# Reading a Helical Binder Interface, One Substitution at a Time

The target is the co-chaperone DjlA N-terminal domain-containing protein from Rhodobacterales.

Target sequence: MFSELLTRLTQPRPLPLPDTDARLALAALLVRVAKSDNNFAFEEVRQIDRILAERYGLSPVAAAKLRAQAQKMEPQAPATADFARSVKAAVPYADRSAVVAALWSVIVSDGAEKPEEAVVLAEIAGVLGVSTEDLEKG

Starting binder, a minibinder of 82 residues: MSRREVLRLAERRVERAARRLVRRGLLDSPSATEAFYEAVEEFIRDMAREVGREEAREIVSEDYFELALKFFKIVAEGRERQ

Computed backbone of the complex, before any changes:
């Protein structure tokens, strides 16, 4: 399972994560945002996969595998604010900022009909310290 | 009243609501989320006489994520302060 990664993410002073673990942790936050309105739809799955593939240079199959691993890990992750705080300590700003910006662009384009996802993402971004200015740059 | 002025007032409203939560120690996610929604709806109601309820809602909706981000930045800082 993911117990070693989850243990590292709950450490008060986490060590640097390998890139694959950092990607998994960020993917799990995206899944949590998408599940926040109890409507984890095919369109959100497709968008998460596209974001991961574009951000990390993954094939469609590799992106889907990463998202599937994130879906398995996400229910075992700590409460959202604590989880995001641990990710902030373990993940470089550029990765945090880019993934939040990508999901924001999906939420905005898919409509104001998902205010719960926007609020959850805003809470995560606030904990991660991602600035409005960096999100506007895209 | 211009769109930019309405947004500035909305920002101040959500920031004030966030600071109130920090003072009260009500920093859990459900309490913060409820306070954000309440602050936005109270703001829209208050702006009904200035620009109309539908116009205020449209303006706020266009920048909804940015307002939420300003709110939750303050909440997150309060969580760290203890």
């Amino acid at each position: 399972m993911f117990s070693e990664l989850l243990t590292r993410l709950t450490q008060p002073r986490p060590l640097p994560l390998p890139d694959t673990d950092a990607r998994l942790a960020l993917a799990a936050l995206l899944v949590r945002v998408a599940k926040s309105d109890n409507n984890f739809a095919f369109e959100e799955v497709r968008q998460i996969d596209r974001i991961l593939a574009e951000r990390y240079g993954l094939s469609p199959v590799a992106a889907a595998k990463l998202r599937a691993q994130a879906q398995k890990m996400e229910p075992q992750a700590p409460a959202t604010a604590d989880f995001a705080r641990s990710v902030k300590a373990a993940v470089p700003y550029a990765d945090r900022s880019a993934v939040v910006a990508a999901l924001w662009s999906v939420i905005v384009s898919d409509g104001a009909e998902k205010p719960e996802e926007a609020v959850v993402l805003a809470e995560i971004a606030g904990v991660l310290g991602v600035s409005t200015e960096d999100l506007e740059k895209g | 009243m211009s769109r930019r002025e309405v947004l500035r007032l909305a920002e101040r409203r959500v920031e004030r609501a966030a600071r109130r939560l920090v003072r009260r120690g009500l920093l859990d996610s459900p309490s913060a989320t409820e306070a954000f929604y309440e602050a936005v709806e109270e703001f829209i109601r208050d702006m009904a006489r200035e620009v109309g309820r539908e116009e205020a809602r449209e303006i706020v909706s266009e920048d909804y994520f940015e307002l939420a981000l300003k709110f939750f930045k303050i909440v997150a800082e309060g969580r760290e302060r203890q």

Every structure and every binding effect described here was computed; none was measured.

## L69->I

L69 sat on helix 3 of the binder, where its side chain packed against A122 and T132 of the target. The substitution swapped leucine for isoleucine, a side chain of the same size and similar greasiness but branched closer to the backbone.

Looked at L69->I first. Predicted call: a large reduction in binding. The running best stayed as the starting design. The model could not place the variant reliably, so there were no new contacts to read. Since size and polarity hardly changed, the difference in branching may have mattered, but the contacts do not settle it.

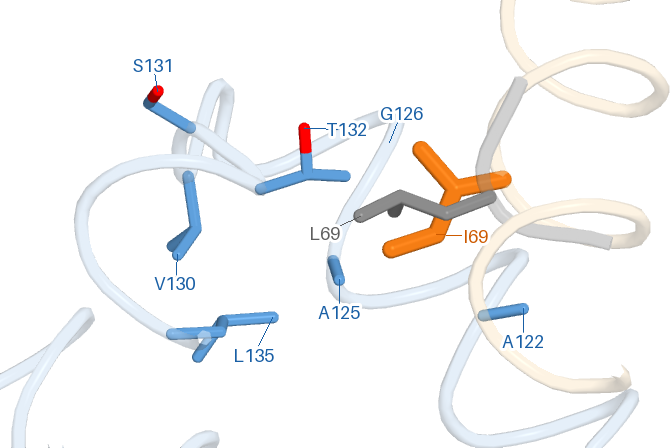
This close-up shows L69->I, with the old side chain gray, the new one orange and target residues including A122, T132 and L135 blue. In every panel, a dashed line is a polar contact in that particular model; the text goes by what most predictions agree on, which may be fewer bonds.

## Y37->D

Y37, on helix 2 of the binder, rested its aromatic ring on the target's V119. The substitution put a short, negatively charged aspartate there.

In our computational screen, Y37->D was predicted to weaken binding greatly, and the starting design remained the running best. No trustworthy pose came out for the variant. A likely reason is that aspartate offers a charge where the target presents a greasy valine, and it is too small to replace the ring's packing surface.

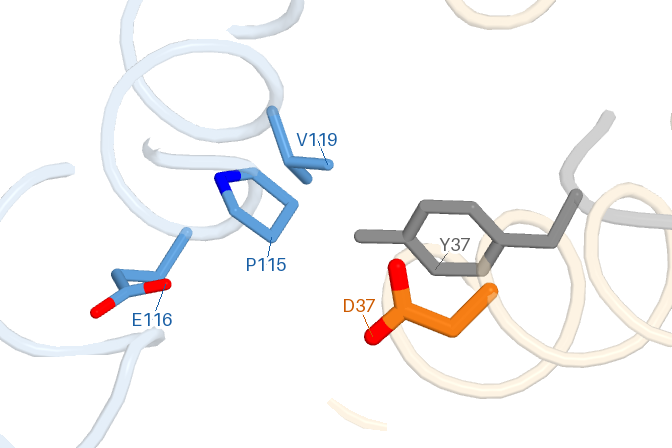
This close-up shows Y37->D beside target residues P115, E116 and V119.

## Y64->A

Y64 was on helix 3 of the binder and covered two target residues, P115 and V119. Alanine kept the position nonpolar but removed the ring entirely.

Here Y64->A lowered predicted binding by a wide margin, and the starting design was kept. The modelled complex was not dependable enough to list contacts. Alanine is not a polarity problem, so the probable cause was lost bulk: a single methyl group cannot cover a proline and a valine as a tyrosine ring can.

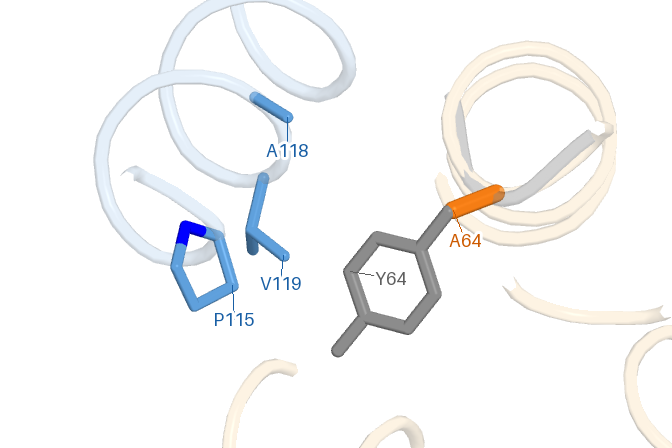
This close-up shows Y64->A laid onto the earlier design's pose, with target residues P115, A118 and V119.

## S29->R

S29, on helix 2 of the binder, made a hydrogen bond to the target's E123. The substitution introduced arginine, which is long and positively charged.

Looked at S29->R next. Predicted call: binding much reduced, with the running best unchanged. The prediction gave no firm position for the arginine. This result is a useful caution. Charge alone would have suggested a good partner for the target's glutamate, so the contacts do not explain the loss. Arginine's much greater size may have been hard to fit where a serine had been.

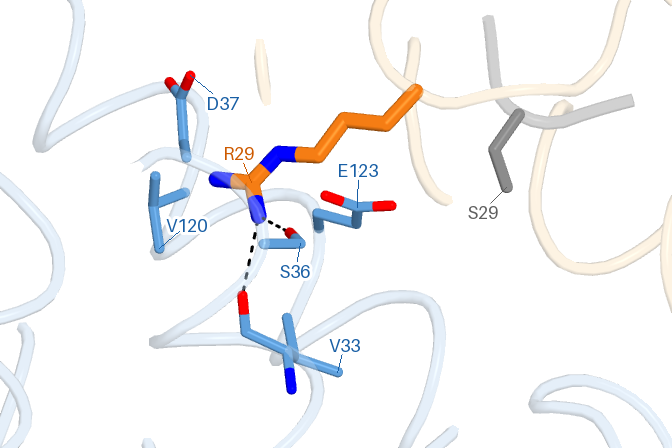
This close-up shows S29->R near target residues V33, S36, D37, V120 and E123.

## F72->K

F72, on helix 3 of the binder, packed against V119, A122 and E123 of the target. Lysine is also long, but it ends in a positive charge instead of a ring.

In our computational screen, F72->K was predicted to weaken binding severely, so the starting design still stood. Again the variant had no pose worth trusting. One could have hoped for an attraction between lysine and the target's E123. The more plausible reading is that this did not make up for losing an aromatic surface against V119 and A122.

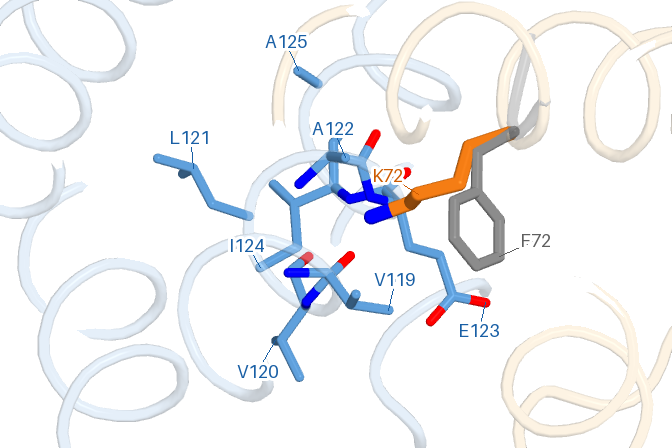
This close-up shows F72->K laid onto the earlier design's pose, with target residues including V119, A122 and E123.

## Y64->F + R79->Y

This variant changed two residues on helix 3 of the binder. Y64 packed against the target's P115 and V119, and phenylalanine kept the ring while dropping the hydroxyl. R79 formed a salt bridge with the target's E123, and tyrosine replaced that charge with an uncharged aromatic ring.

Here Y64->F + R79->Y raised predicted binding, and the pair became the running best. F64 kept both contacts, with P115 and V119. Y79 gave up the salt bridge and packed against the target's R85 instead. An aromatic ring can sit favorably against an arginine, which may have helped, but the two substitutions arrived together and the gain cannot be assigned to either one.

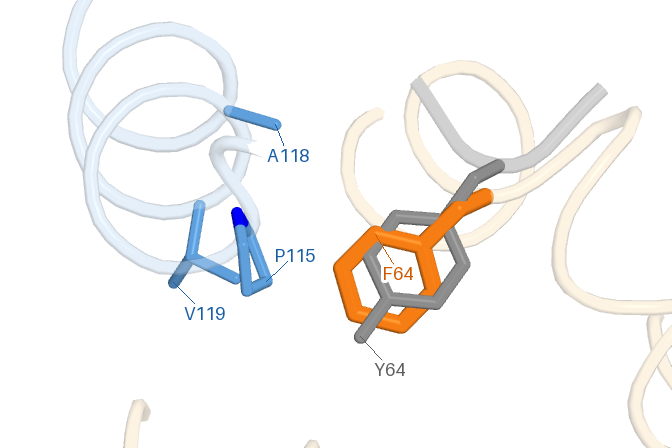
This close-up shows Y64->F against target residues P115, A118 and V119.

## F65->I + K73->P

Both positions were on helix 3 of the binder. F65 reached into a broad greasy patch of the target made of W104, A118, L121, A122 and L135. K73 made only slight contact with the target's G126. The variant put isoleucine at 65 and proline at 73.

Looked at F65->I + K73->P as a pair. Predicted call: a large reduction in binding, so the design with F64 and Y79 was kept. Neither new residue could be placed with confidence. Proline commonly disrupts helices, and isoleucine is smaller than phenylalanine, so either could have done the damage. This variant does not separate them.

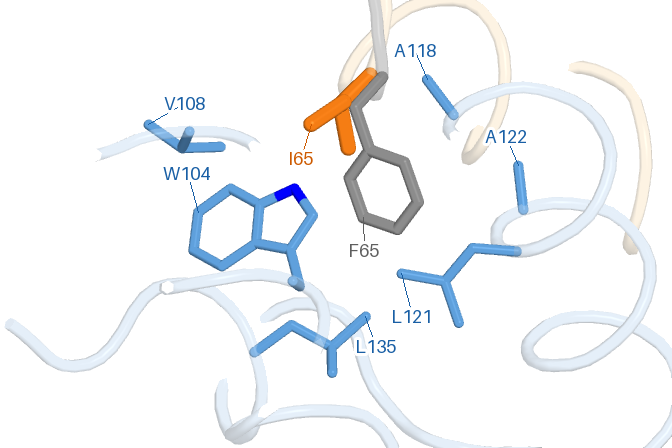
This close-up shows F65->I laid onto the earlier design's pose, with target residues including W104, A118, L121 and L135.

## F65->N

F65 on the binder still packed against the target's W104, A118, L121, A122 and L135. This time asparagine, small and polar, was the only change.

In our computational screen, F65->N was predicted to weaken binding drastically, and the running best did not move. The model offered no reliable arrangement for the variant. The likely reason is polarity: asparagine's amide prefers water or hydrogen-bonding partners, and the side chains around this position on the target are mostly nonpolar.

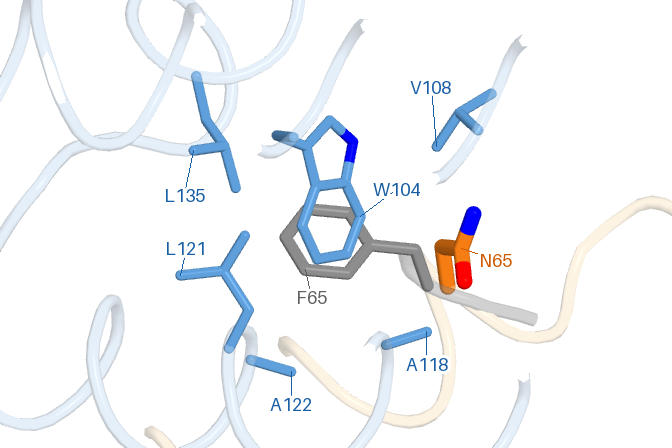
This close-up shows F65->N beside target residues including W104, A118, L121 and L135.

## E66->R

E66, on helix 3 of the binder, lay close to the target's E136, putting two negative charges near each other. Arginine reversed the binder's charge at this position.

Here E66->R raised predicted binding and was carried forward, joining F64 and Y79 in the running best. R66 formed a salt bridge with the target's E136. This was a single substitution, so the gain belongs to it, and the inferred reason is simple: a likely repulsion became an attraction.

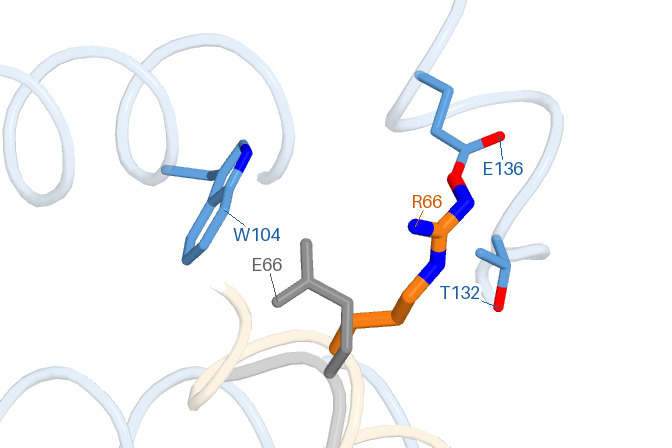
This close-up shows E66->R with target residues W104, T132 and E136.

## F65->M

In the running best, F65 on the binder filled the patch formed by the target's W104, A118, L121, A122 and L135. Methionine is also nonpolar, but it is flexible and unbranched rather than a rigid ring.

Looked at F65->M as a single change. Predicted call: binding enhanced, and M65 was carried forward. M65 kept its contacts with the target's W104, A118 and L121, gained I107 and V108, and no longer touched A122 or L135. Nearby, L69 of the binder also picked up contact with W104. A flexible greasy chain may have suited this pocket better than a flat ring.

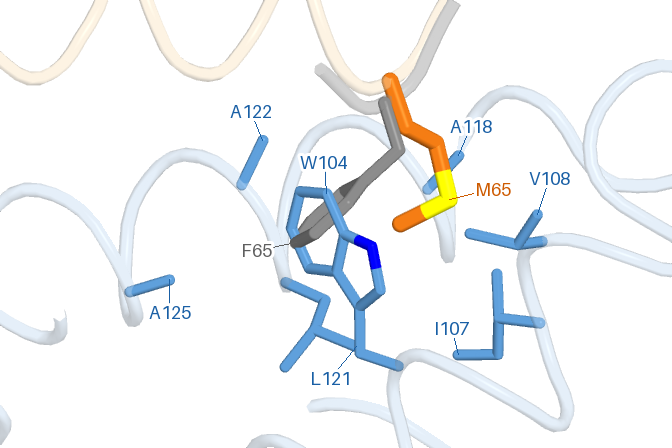
This close-up shows F65->M among target residues including W104, I107, V108, A118 and L121.

## F72->W

F72 on the binder's helix 3 packed against V119, A122 and E123 of the target. Tryptophan kept the aromatic character but made it larger.

In our computational screen, F72->W was predicted to weaken binding, though not catastrophically, and the running best kept F72. W72 held on to the target's A122 and E123 but lost V119. The extra bulk may have kept the ring from settling over that valine.

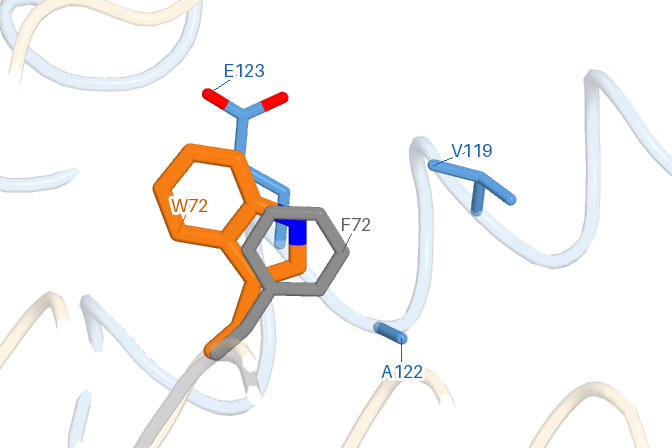
This close-up shows F72->W with target residues V119, A122 and E123.

## S29->D + M65->N

S29, on helix 2 of the binder, hydrogen-bonded to the target's E123. M65, on helix 3, packed against the target's W104, I107, V108, A118 and L121. The variant placed a negative aspartate at 29 and a polar asparagine at 65.

Here S29->D + M65->N lowered predicted binding sharply, and the running best was retained. The variant's modelled pose was too uncertain to interpret. Aspartate would bring a negative charge toward a glutamate, and asparagine would bring polarity into a greasy patch. Both are plausible faults, and the pair does not show how much each contributed.

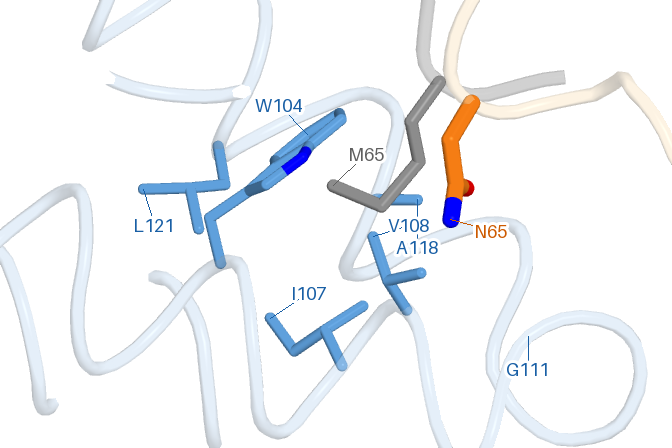
This close-up shows M65->N with target residues including W104, I107, V108, A118 and L121.

## E80->Y

E80, on helix 3 of the binder, formed a salt bridge with the target's K88. Tyrosine replaced its negative charge with an uncharged ring.

Looked at E80->Y alone. Predicted call: greatly reduced binding, with no change to the running best. Y80 could not be positioned with any certainty. The probable cause was the loss of the charge that had paired with the target's lysine.

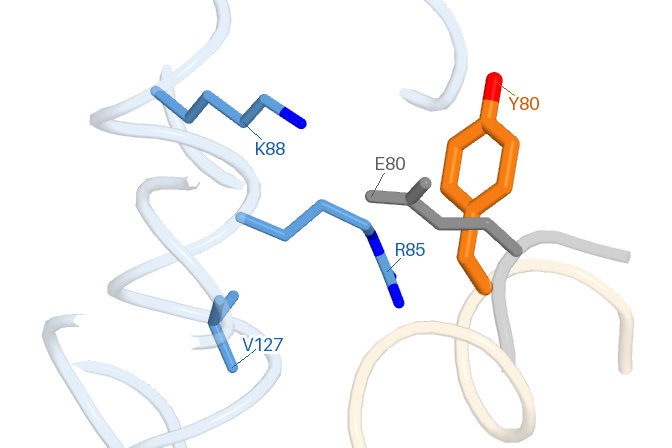
This close-up shows E80->Y near target residues R85, K88 and V127.

## K73->N

In the running best, the side chain of K73, on the binder's helix 3, made a hydrogen bond to the backbone of the target's V130, in a loop. Asparagine is polar too, but much shorter.

In our computational screen, K73->N was predicted to weaken binding, and K73 was kept. N73 had only marginal contact with the target's G126 and T132, and the bond to V130 was gone. Since asparagine can also form hydrogen bonds, its shorter reach is the likelier explanation.

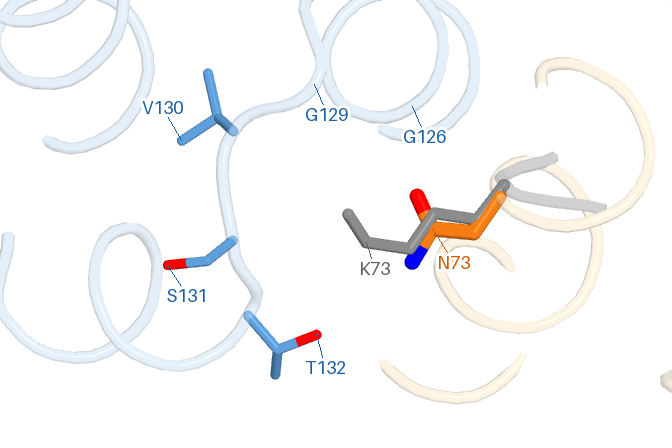
This close-up shows K73->N with target residues G126, G129, V130, S131 and T132.

## L69->Q + F72->Y

Both residues were on helix 3 of the binder. L69 now packed against the target's W104, A125, T132 and L135, while F72 covered V119, A122 and E123. Glutamine made position 69 polar, and tyrosine added a hydroxyl at 72.

Here L69->Q + F72->Y lowered predicted binding by a large amount, and the running best was unchanged. No pose could be relied on. Glutamine's polar end seems poorly matched to a mostly greasy neighborhood, but the tyrosine was not tested separately, so its share is unknown.

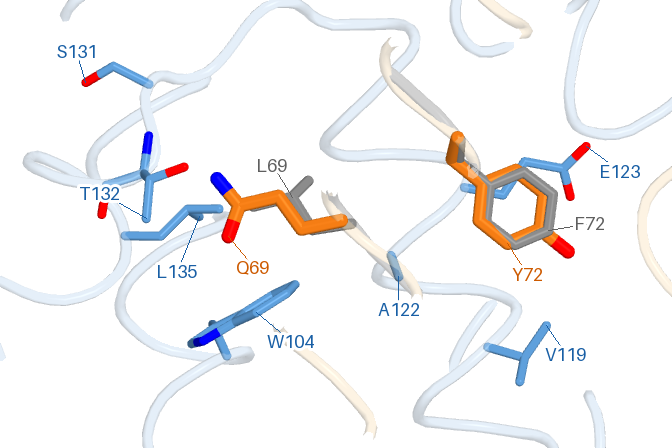
This close-up shows L69->Q + F72->Y laid onto the earlier design's pose, with target residues including W104, V119, A122 and L135.

## M65->F + Y79->R

This variant returned two helix 3 positions of the binder to their starting residues. M65 packed against the target's W104, I107, V108, A118 and L121, and Y79 packed against the target's R85.

Looked at M65->F + Y79->R together. Predicted call: reduced binding, so M65 and Y79 stayed. F65 regained the target's A122 but lost I107 and V108. R79 recovered its salt bridge with E123. Elsewhere, L69 exchanged W104 and A125 for A122, A76 gained G126, and K73 lost its bond to the backbone of V130. The loss at 65 agreed with the earlier gain from methionine, but the effect of R79 remained unseparated.

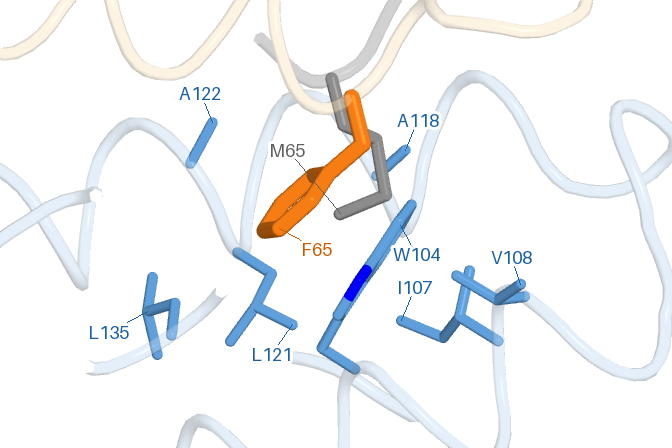
This close-up shows M65->F with target residues including W104, I107, V108, A118 and L121.

## K73->F

The side chain of K73 on the binder again held the backbone of the target's V130 through a hydrogen bond. Phenylalanine offered a large greasy ring with no hydrogen-bonding group.

In our computational screen, K73->F was predicted to weaken binding severely, and K73 remained. F73 did find contacts, packing against the target's V130 and S131, and A76 gained G126, while L69 lost A125. The missing hydrogen bond may have contributed, but the contacts do not account for so large a drop.

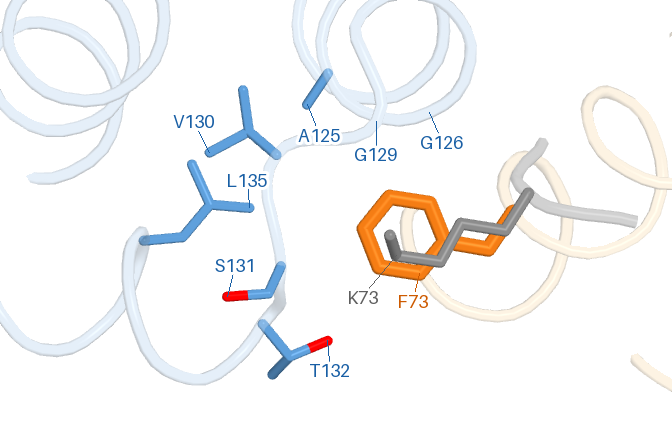
This close-up shows K73->F with target residues including A125, G126, V130 and S131.

## The best design overall

The best design was the one reached with F65->M. It carried Y64->F, E66->R, F65->M and R79->Y, and its predicted binding was far better than that of the starting design.

Final binder: MSRREVLRLAERRVERAARRLVRRGLLDSPSATEAFYEAVEEFIRDMAREVGREEAREIVSEDFMRLALKFFKIVAEGYERQ

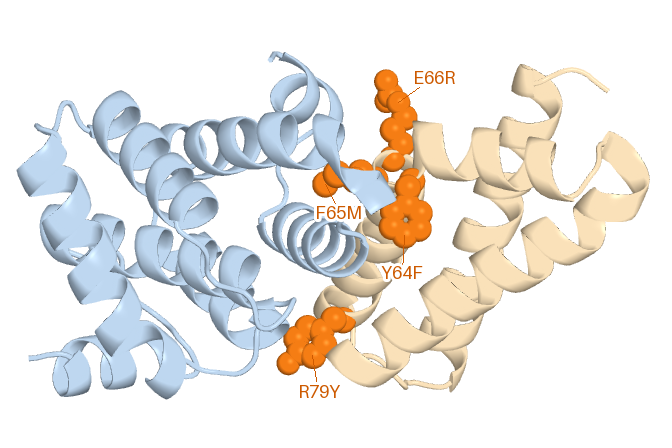
The whole final complex is shown with the target pale blue, the binder pale orange and the side chains that differ from the start as orange spheres.

## What this target wants from a binder

The predictions favor a greasy stripe along helix 3 of the binder, edged by well-matched charges. Position 65 faces the target's W104, I107, V108, A118 and L121. It did best with methionine, tolerated phenylalanine less well, and failed with asparagine. Position 69 favors leucine; even isoleucine was predicted to be costly. Position 72 favors phenylalanine, since lysine fared very badly and tryptophan moderately so. Position 64 needs an aromatic ring over P115 and V119. Phenylalanine worked there, though its advantage over tyrosine was never isolated. On helix 2, Y37 also covers V119, and aspartate was a poor replacement.

Around that stripe, the predictions favor arginine at 66 to meet the target's E136, glutamate at 80 to meet K88, and lysine at 73 to reach the backbone of V130. Serine at 29 should stay, as arginine was predicted to be much worse despite the glutamate nearby. Tyrosine at 79 belongs to the best design, but its own contribution is uncertain.

What to avoid is polarity or lost bulk in the greasy stripe, like charges facing each other, and the assumption that a new contact must help. K73->F gained packing and still fell far behind.